Target, a bacterial mannose-6-phosphate isomerase type II C-terminal domain-containing protein: MIVNPNSRLSWQFHNRRKEIWRVYKNSVGIIRSMDNNQNEMEILNEGDIIKFQTEERHRLVGLSDIGVVAEIWIHTDFNNPSDEQDIVRLQDDYSRN

Starting antibody Fv: VH: EVQLVESGGGLVQPGGSLRLSCAASGFTLLYYAMHWVRQAPGKGLEWVASIIVFLIFTSYADSVKGRFTISADTSKNTAYLQMNSLRAEDTAVYYCARSYDLSFAYWGQGTLVTVSS VL: DIQMTQSPSSLSASVGDRVTITCRASQSIGNDLAWYQQKPGKAPKLLIYSGSKLASGVPSRFSGSRSGTDFTLTISSLQPEDFATYYCQQDYTFKYTFGQGTKVEIK

Backbone model:
Amino acid sequence: MIVNPNSRLSWQFHNRRKEIWRVYKNSVGIIRSMDNNQNEMEILNEGDIIKFQTEERHRLVGLSDIGVVAEIWIHTDFNNPSDEQDIVRLQDDYSRN
Amino acid sequence: EVQLVESGGGLVQPGGSLRLSCAASGFTLLYYAMHWVRQAPGKGLEWVASIIVFLIFTSYADSVKGRFTISADTSKNTAYLQMNSLRAEDTAVYYCARSYDLSFAYWGQGTLVTVSS
Amino acid sequence: DIQMTQSPSSLSASVGDRVTITCRASQSIGNDLAWYQQKPGKAPKLLIYSGSKLASGVPSRFSGSRSGTDFTLTISSLQPEDFATYYCQQDYTFKYTFGQGTKVEIK
Repeated sequence: MIVNPNSRLSWQFHNRRKEIWRVYKNSVGIIRSMDNNQNEMEILNEGDIIKFQTEERHRLVGLSDIGVVAEIWIHTDFNNPSDEQDIVRLQDDYSRN
Repeated sequence: EVQLVESGGGLVQPGGSLRLSCAASGFTLLYYAMHWVRQAPGKGLEWVASIIVFLIFTSYADSVKGRFTISADTSKNTAYLQMNSLRAEDTAVYYCARSYDLSFAYWGQGTLVTVSS
Repeated sequence: DIQMTQSPSSLSASVGDRVTITCRASQSIGNDLAWYQQKPGKAPKLLIYSGSKLASGVPSRFSGSRSGTDFTLTISSLQPEDFATYYCQQDYTFKYTFGQGTKVEIK
């Protein structure tokens, strides 16, 4: 994942996966909550690693530099692995429809 | 079927080195967290090290940091634990494990490491 | 580091008894706790993950619950095959820690 300065990705969660994120380049912000309320932003520095639970709302936030984050999916339903349709977007800055 | 088979245990003198292997089958290890857990005779479980190959991520217990190195060879679907500067307190059965839903769901049968004069 | 404190360290029970084992985390870990069973000479076996979810193939007499930082493993009716040592383990951080174990013995 790449996030530009002063930009942010979707406020979203997943029902059939957990995620592990590692910051590869520069620093990024994250917002996380078990409910739909967006909490105060946390700062992650290069090399930091975190995990998100199923149904945990999360958002990647760009800071002063381009942020680069790698992610892996931890599927939680063996018979119905997570996919692109397991994204529940609650808010998206780029959605204009 | 997910299987993990440890090998490379044995008797080694203090200050010596040993490399453990964990041969995995039934999955490709690139995207899974892999772990080493040890158990000294008559004692409880102690986490030793973890690797997530895709994230280029490793973590170590303080008791082994700087002496042990976890690695993996994805072409052989095998994880390794390089143990250097071994001490008597490193004597244990060493298990490898793979996560499911972040918990250690799959375990090998273990390999015994004895560090003794 | 997150310390996991199990209690009791051992207990004696009879077949059919209700057995309760507790595990306390030294800080908030949400539901990021697992329970394992280990019999002598065998690898540990996952029983409960995410605090309360039953692992595949585990009998329904096993259950897990949480109150704050206190986690409980319950065996509703102890069976002969349940005499073993039980460990809790936090997976909240990438520096995993186990409780010291609870040995369940025949009375």

Numbering is sequential along each chain. Antibody residues are marked VH or VL, and unmarked residues belong to the target. The structures are computed, and every change in binding described here is a prediction rather than a measurement.

The site spans strands and neighbouring loops. At the start, CDR-H2 covers the hydrophobic I20, I49, A70 and I72, CDR-H3 reaches K18 and T76, and VL meets K18, K51 and Q53.

## Design 1

The substitutions are VH Y100->F in CDR-H3 and VL A55->L in CDR-L2. The tyrosine hydrogen-bonds to the T76 backbone, while the alanine has no stable contact.

Computed binding goes up, and both are kept. VH F100 packs against H75, T76, D77 and F78, and VL L55 stays clear of the target. Ring packing may be worth more here than the hydroxyl's bond, though neither substitution is tested alone.

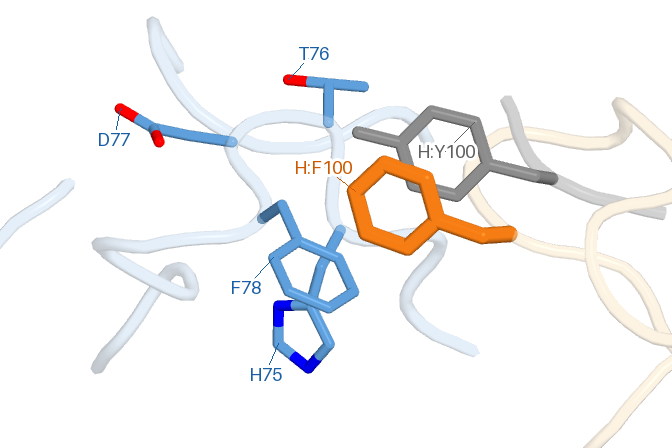
VH Y100->F beside H75, T76, D77 and F78, with the old side chain gray, the new one orange and target residues blue. The close-ups each come from a single predicted structure, whose polar contacts are dashed; only those that persist from model to model count as bonds in the text.

## Design 2

This design combines VH I56->D, VL D32->Q and VL D91->S. VH I56 packs on Y24 and shares a backbone hydrogen bond with R22, as VL D91 does with K51. VL D32 forms salt bridges with K18 and K51 and hydrogen-bonds to Q53.

Against the best design so far, computed binding goes down. Those backbone bonds survive, but the Y24 packing disappears. VL Q32 hydrogen-bonds to K18 and Q53, yet cannot offset the lysines' charge, a likely cost.

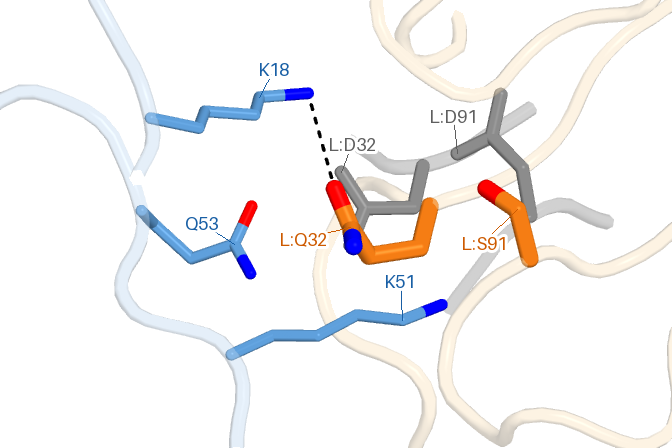
VL D32->Q and VL D91->S near K18, K51 and Q53.

## Design 3

VH F57->L and VH F100->W alter the rings lying on R22 and I49 and on the H75–F78 stretch, respectively. VL S50->Y replaces a serine that grazes K18.

Computed binding goes down sharply, and the complex cannot be modelled reliably. The larger rings may crowd the interface, or leucine may cover too little, but there are no contacts to decide between these readings.

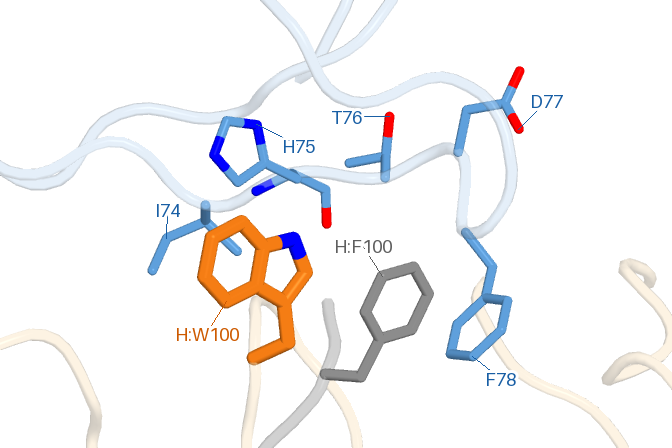
VH F100->W, laid onto the earlier design's pose, with I74 through F78.

## Design 4

In CDR-L3, VL D91->P and VL Y92->I replace residues that each share a backbone hydrogen bond with K51.

The result is that computed binding goes down. VL P91 keeps its bond, but VL I92 only brushes K51 and Q53, and VL D32 loses its salt bridge to K51. Proline and a branched neighbour may reshape the loop around this lysine.

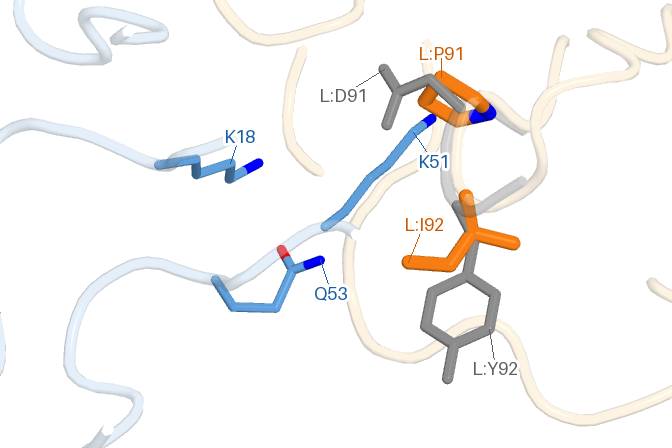
VL Y92->I and VL D91->P near K18, K51 and Q53.

## Design 5

VH L55->Y is paired with VH Y106->E. The leucine sits among I20, R22, A70, E71 and I72, with a backbone hydrogen bond to R22. The tyrosine lightly touches F78.

Computed binding goes down a long way, with no dependable model of the complex. Tyrosine may be too bulky for the leucine's niche, though the added charge could contribute.

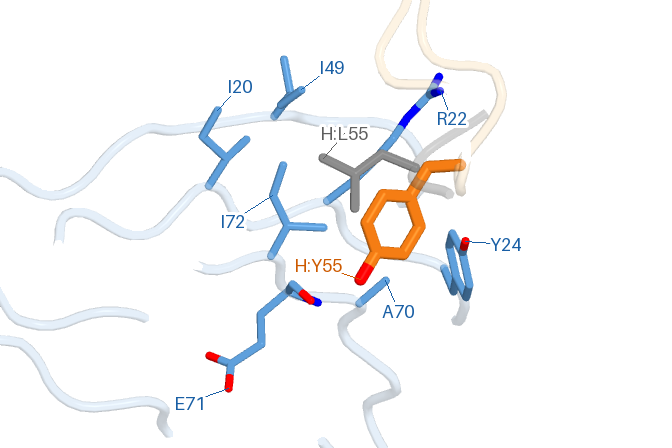
VH L55->Y, laid onto the earlier design's pose, among I20, R22, Y24, I49 and A70 through I72.

## Design 6

The substitutions are VH F54->Y, VL G30->L and VL D91->N. VH F54 packs on I72 and has a backbone hydrogen bond with Y24. VL G30 makes no lasting contact, and VL D91 has its backbone bond with K51.

Computed binding goes up, making this the best design so far. VH Y54 and VL N91 preserve their predecessors' contacts, while VL L30 now packs on Q53. That added surface is a plausible source of the gain.

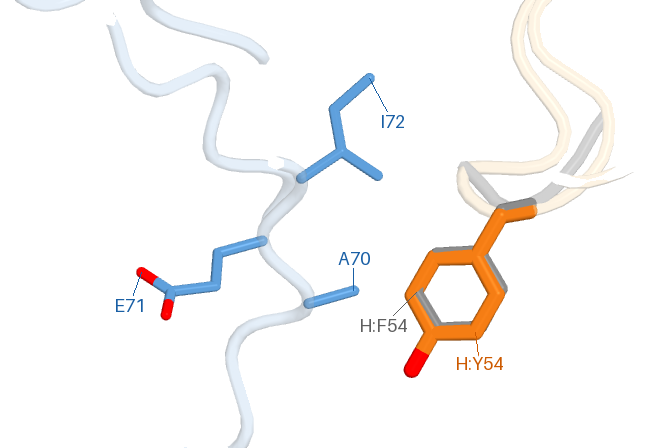
VH F54->Y beside A70, E71 and I72.

## Design 7

VH L55->I changes the residue packed on I20 and A70 through I72, and VH I56->F changes its neighbour. Both old residues share backbone hydrogen bonds with R22.

Computed binding holds about level, and the pair is not kept. Isoleucine reproduces the leucine's contacts, suggesting that a similar aliphatic shape suffices. VH F56 adds packing on Y24, perhaps offset by VH Y54 losing its contacts with Y24 and I72.

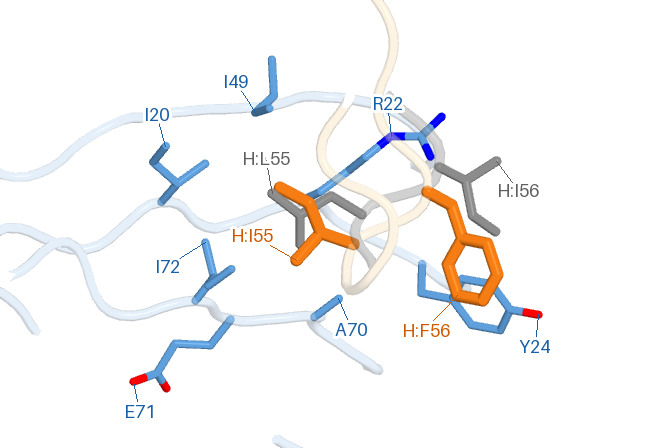
VH L55->I and VH I56->F near I20, R22, Y24 and I72.

## Design 8

VH D101->L replaces an aspartate that forms a salt bridge with K18 and packs on T76. VL L30->K replaces the leucine on Q53.

Computed binding goes down steeply, and the antibody's placement becomes uncertain. Removing an acid and adding a base both plausibly disfavor a site that presents K18 and K51.

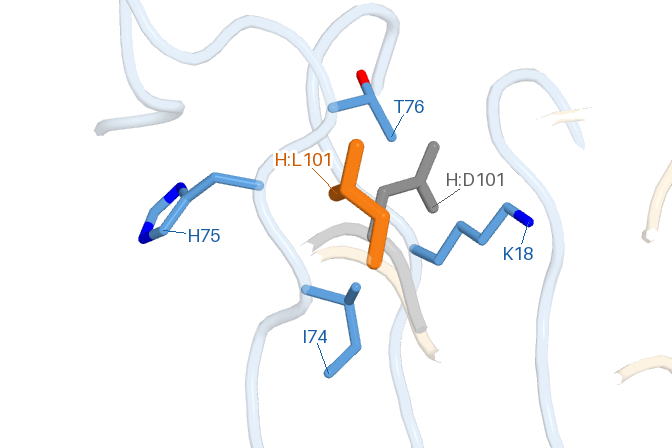
VH D101->L near K18, I74, H75 and T76.

## Design 9

VH L55->I returns, at the position packed on I20 and A70 through I72. With it comes VH F100->G, at the ring against H75 through F78.

No reliable complex emerges, and computed binding goes down heavily. Since the isoleucine is tolerated in design 7, the likelier cause is glycine, which removes the ring's packing and may loosen CDR-H3.

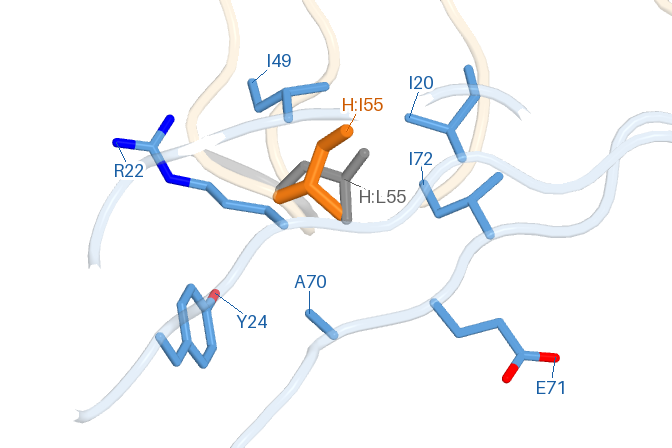
VH L55->I among I20, R22, I49 and A70 through I72.

## Design 10

VH Y31->R and VH A33->V fall in CDR-H1, where the tyrosine skims I72 and the alanine has no regular partner. VH I56->R alters a residue with a backbone bond to R22.

Here computed binding goes up, and all three carry forward. VH R31 packs on I72, VH V33 brushes I72 and I74, and VH R56 keeps the backbone bond. VH I52 gains packing on I20, and VH L55 and VH F57 on R22, so a snugger overall fit may explain the gain.

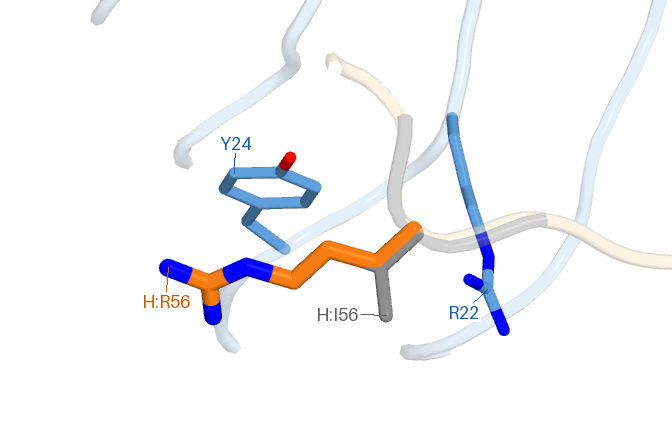
VH I56->R beside R22 and Y24.

## Design 11

VH F57->L, at the ring on R22 and I49, is joined by VH Y106->H and the framework substitution VL Y49->H. The tyrosines graze F78 and T76, respectively.

Computed binding goes down. The histidines remain marginal contacts, and VH L57 reaches I49 but not R22. Despite new contacts at H75 and F78, CDR-H2 loses packing on I20 and R22, suggesting that the ring helps seat this loop.

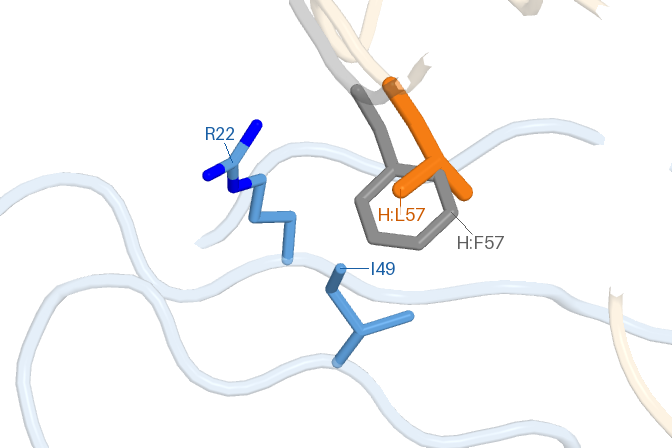
VH F57->L beside R22 and I49.

## Design 12

VH Y32->E in CDR-H1 and VL K95->V in CDR-L3 replace residues with no consistent target contact.

Computed binding goes up, giving a new best design so far. Neither new residue settles against the target, though VL K53 gains a hydrogen bond to the T76 backbone. The contacts do not explain the effect well, but a more negative antibody may suit this basic site.

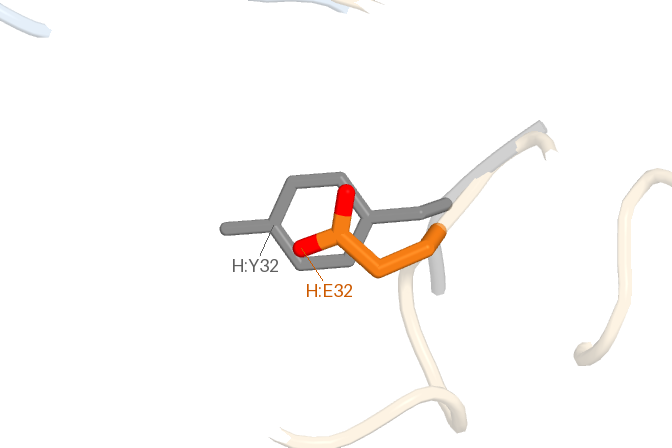
VH Y32->E, with no target residue close enough to draw.

## Design 13

VH L55->M and VH F57->V both lie in CDR-H2. The leucine packs on I20, R22 and A70 through I72, with backbone bonds to R22 and Y24. The phenylalanine covers R22 and I49.

With this pair, computed binding goes down. Both positions keep their partners and methionine also reaches W21, but VH R56 loses its backbone bond to R22. A flexible methionine and a small valine may support the loop less well.

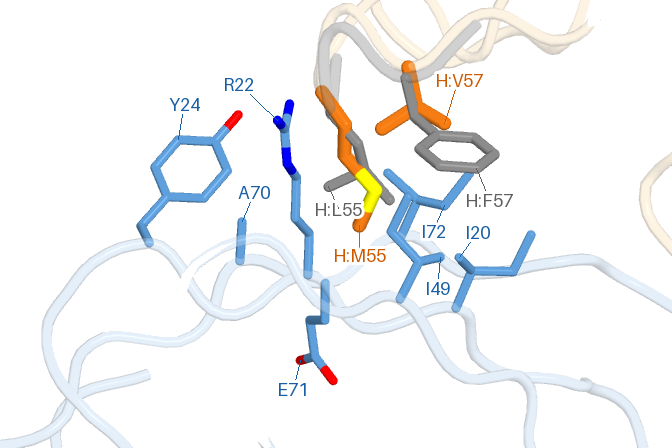
VH L55->M and VH F57->V near I20, R22, I49 and I72.

## Design 14

The substitutions are VH Y54->G, VH D101->G and VH L102->W. The tyrosine lightly touches Y24, A70 and E71. The aspartate pairs with K18 and packs on T76, and the leucine packs on K51 and I74.

Computed binding goes down markedly, leaving no trustworthy pose. The missing charge, looser loops and a bulky tryptophan could each be responsible.

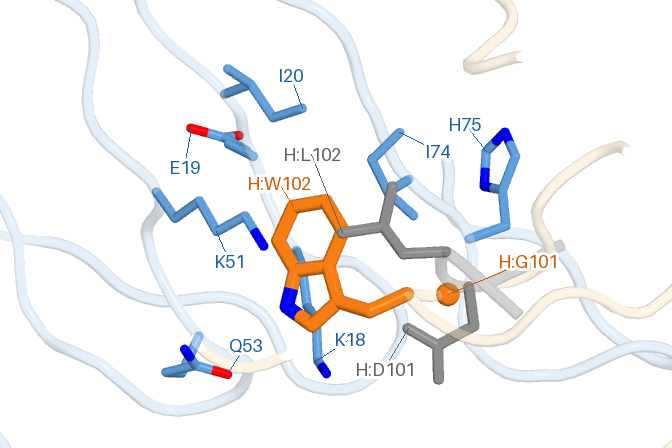
VH L102->W and VH D101->G near K18, I20, K51 and I74.

## Design 15

VH L55->F changes the leucine nestled between I20, R22 and I72. VL N91->G and VL Y92->T change residues with backbone bonds to K51.

Computed binding goes down by a wide margin. The phenylalanine additionally reaches W21 and I49, and the K51 backbone bonds persist. However, VH position 55 loses its bond to Y24, VH R56 its bond to R22, and VL D32 its links to K51 and Q53. The ring or the altered CDR-L3 may displace these polar contacts.

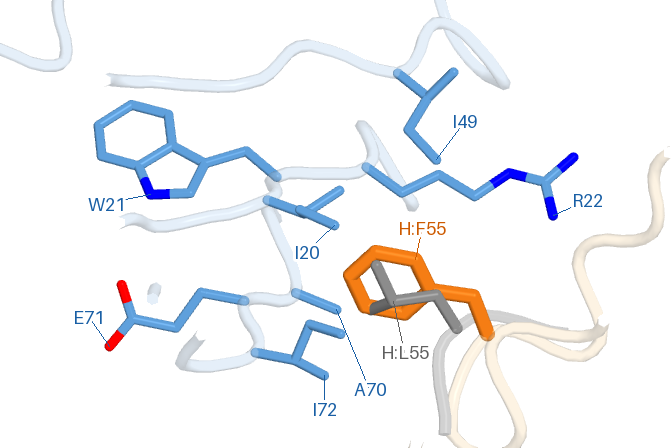
VH L55->F among I20, W21, R22, I49 and A70 through I72.

## Design 16

This design carries VH Y54->N, VH R56->D and VH D101->E. The tyrosine skims Y24, A70 and E71, the arginine has a backbone bond with R22, and the aspartate engages K18 and T76.

Computed binding goes down substantially. Yet VH N54 packs on I72, the other two keep their contacts, and only the bond from VL K53 to T76 is lost. The contacts do not account for so large a drop, although aspartate at VH 56 also accompanies the decline in design 2.

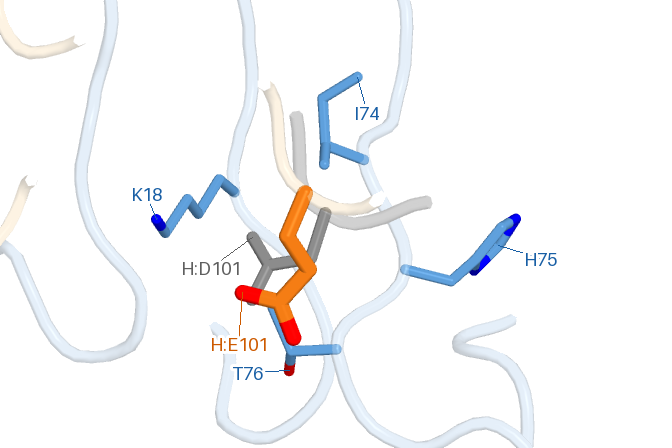
VH D101->E near K18, I74, H75 and T76.

## Design 17

VH Y54->E replaces the tyrosine at the edge of Y24, A70 and E71. VL Y92->E replaces one with a backbone bond to K51.

Computed binding is essentially unchanged, so neither is kept. VH E54 packs on I72, while VL E92 retains the backbone bond and adds a salt bridge to K51 and a hydrogen bond to Q53. The cost of shedding water from these acids may cancel the gains.

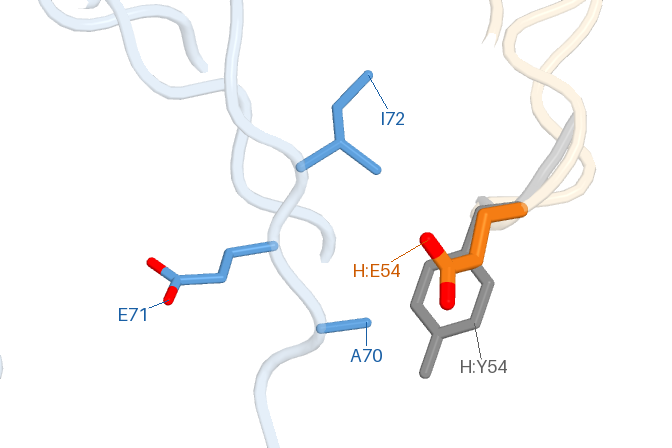
VH Y54->E beside A70, E71 and I72.

## Design 18

VH F100->I and VH D101->N alter the ring on H75 through F78 and the aspartate engaging K18 and T76.

Computed binding goes down. VH I100 packs only on F78. VH N101 gains a backbone bond with H75 but meets K18 with a hydrogen bond instead of a salt bridge. VL D32 also loses its bridge to K51, and VL K53 its bond to T76. Reduced coverage and weaker charge pairing are the likely costs.

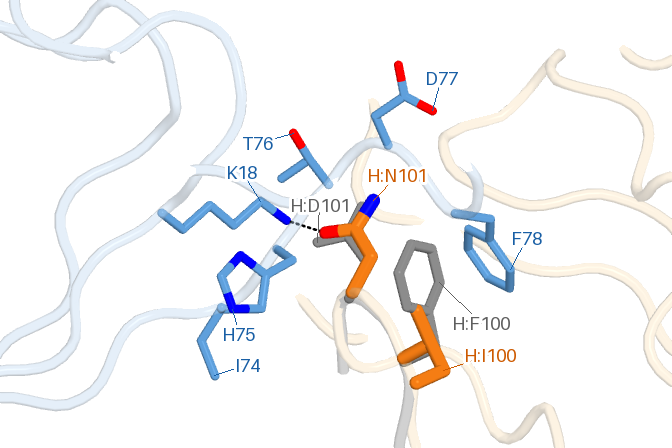
VH D101->N and VH F100->I near K18 and I74 through F78.

## The best design

Design 12 is best overall, with a confidently modelled interface and computed binding far above the start. It carries VH Y31->R, Y32->E, A33->V, F54->Y, I56->R and Y100->F, and VL G30->L, A55->L, D91->N and K95->V.

Final sequence: VH: EVQLVESGGGLVQPGGSLRLSCAASGFTLLREVMHWVRQAPGKGLEWVASIIVYLRFTSYADSVKGRFTISADTSKNTAYLQMNSLRAEDTAVYYCARSFDLSFAYWGQGTLVTVSS VL: DIQMTQSPSSLSASVGDRVTITCRASQSILNDLAWYQQKPGKAPKLLIYSGSKLLSGVPSRFSGSRSGTDFTLTISSLQPEDFATYYCQQNYTFVYTFGQGTKVEIK

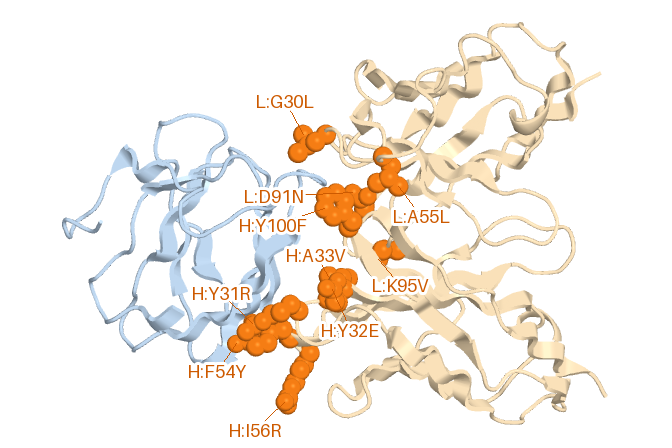
The whole final complex, target pale blue and antibody pale orange, with side chains that differ from the start as orange spheres.

## What the target wants

Substitutions come in groups, so single-position preferences are inferences. On the hydrophobic strands, the predictions favor leucine or isoleucine at VH 55 against I20 and A70 through I72, and phenylalanine at VH 57 over R22 and I49. VH I52, VH L102 and VL F94 supply further nonpolar packing. At the H75–F78 stretch they favor phenylalanine at VH 100.

Around K18 and K51, the predictions favor aspartates at VH 101 and VL 32, with leucine at VL 30 against Q53. Backbone hydrogen bonds from CDR-H2 to R22 and from CDR-L3 to K51 appear worth preserving.

They disfavor designs with aromatics at VH 55, aspartate at VH 56, smaller residues at VH 57 or VH 100, or any of the tried replacements for VH D101, even glutamate. Extra contacts alone do not reliably raise computed binding, especially when existing salt bridges or backbone bonds are lost.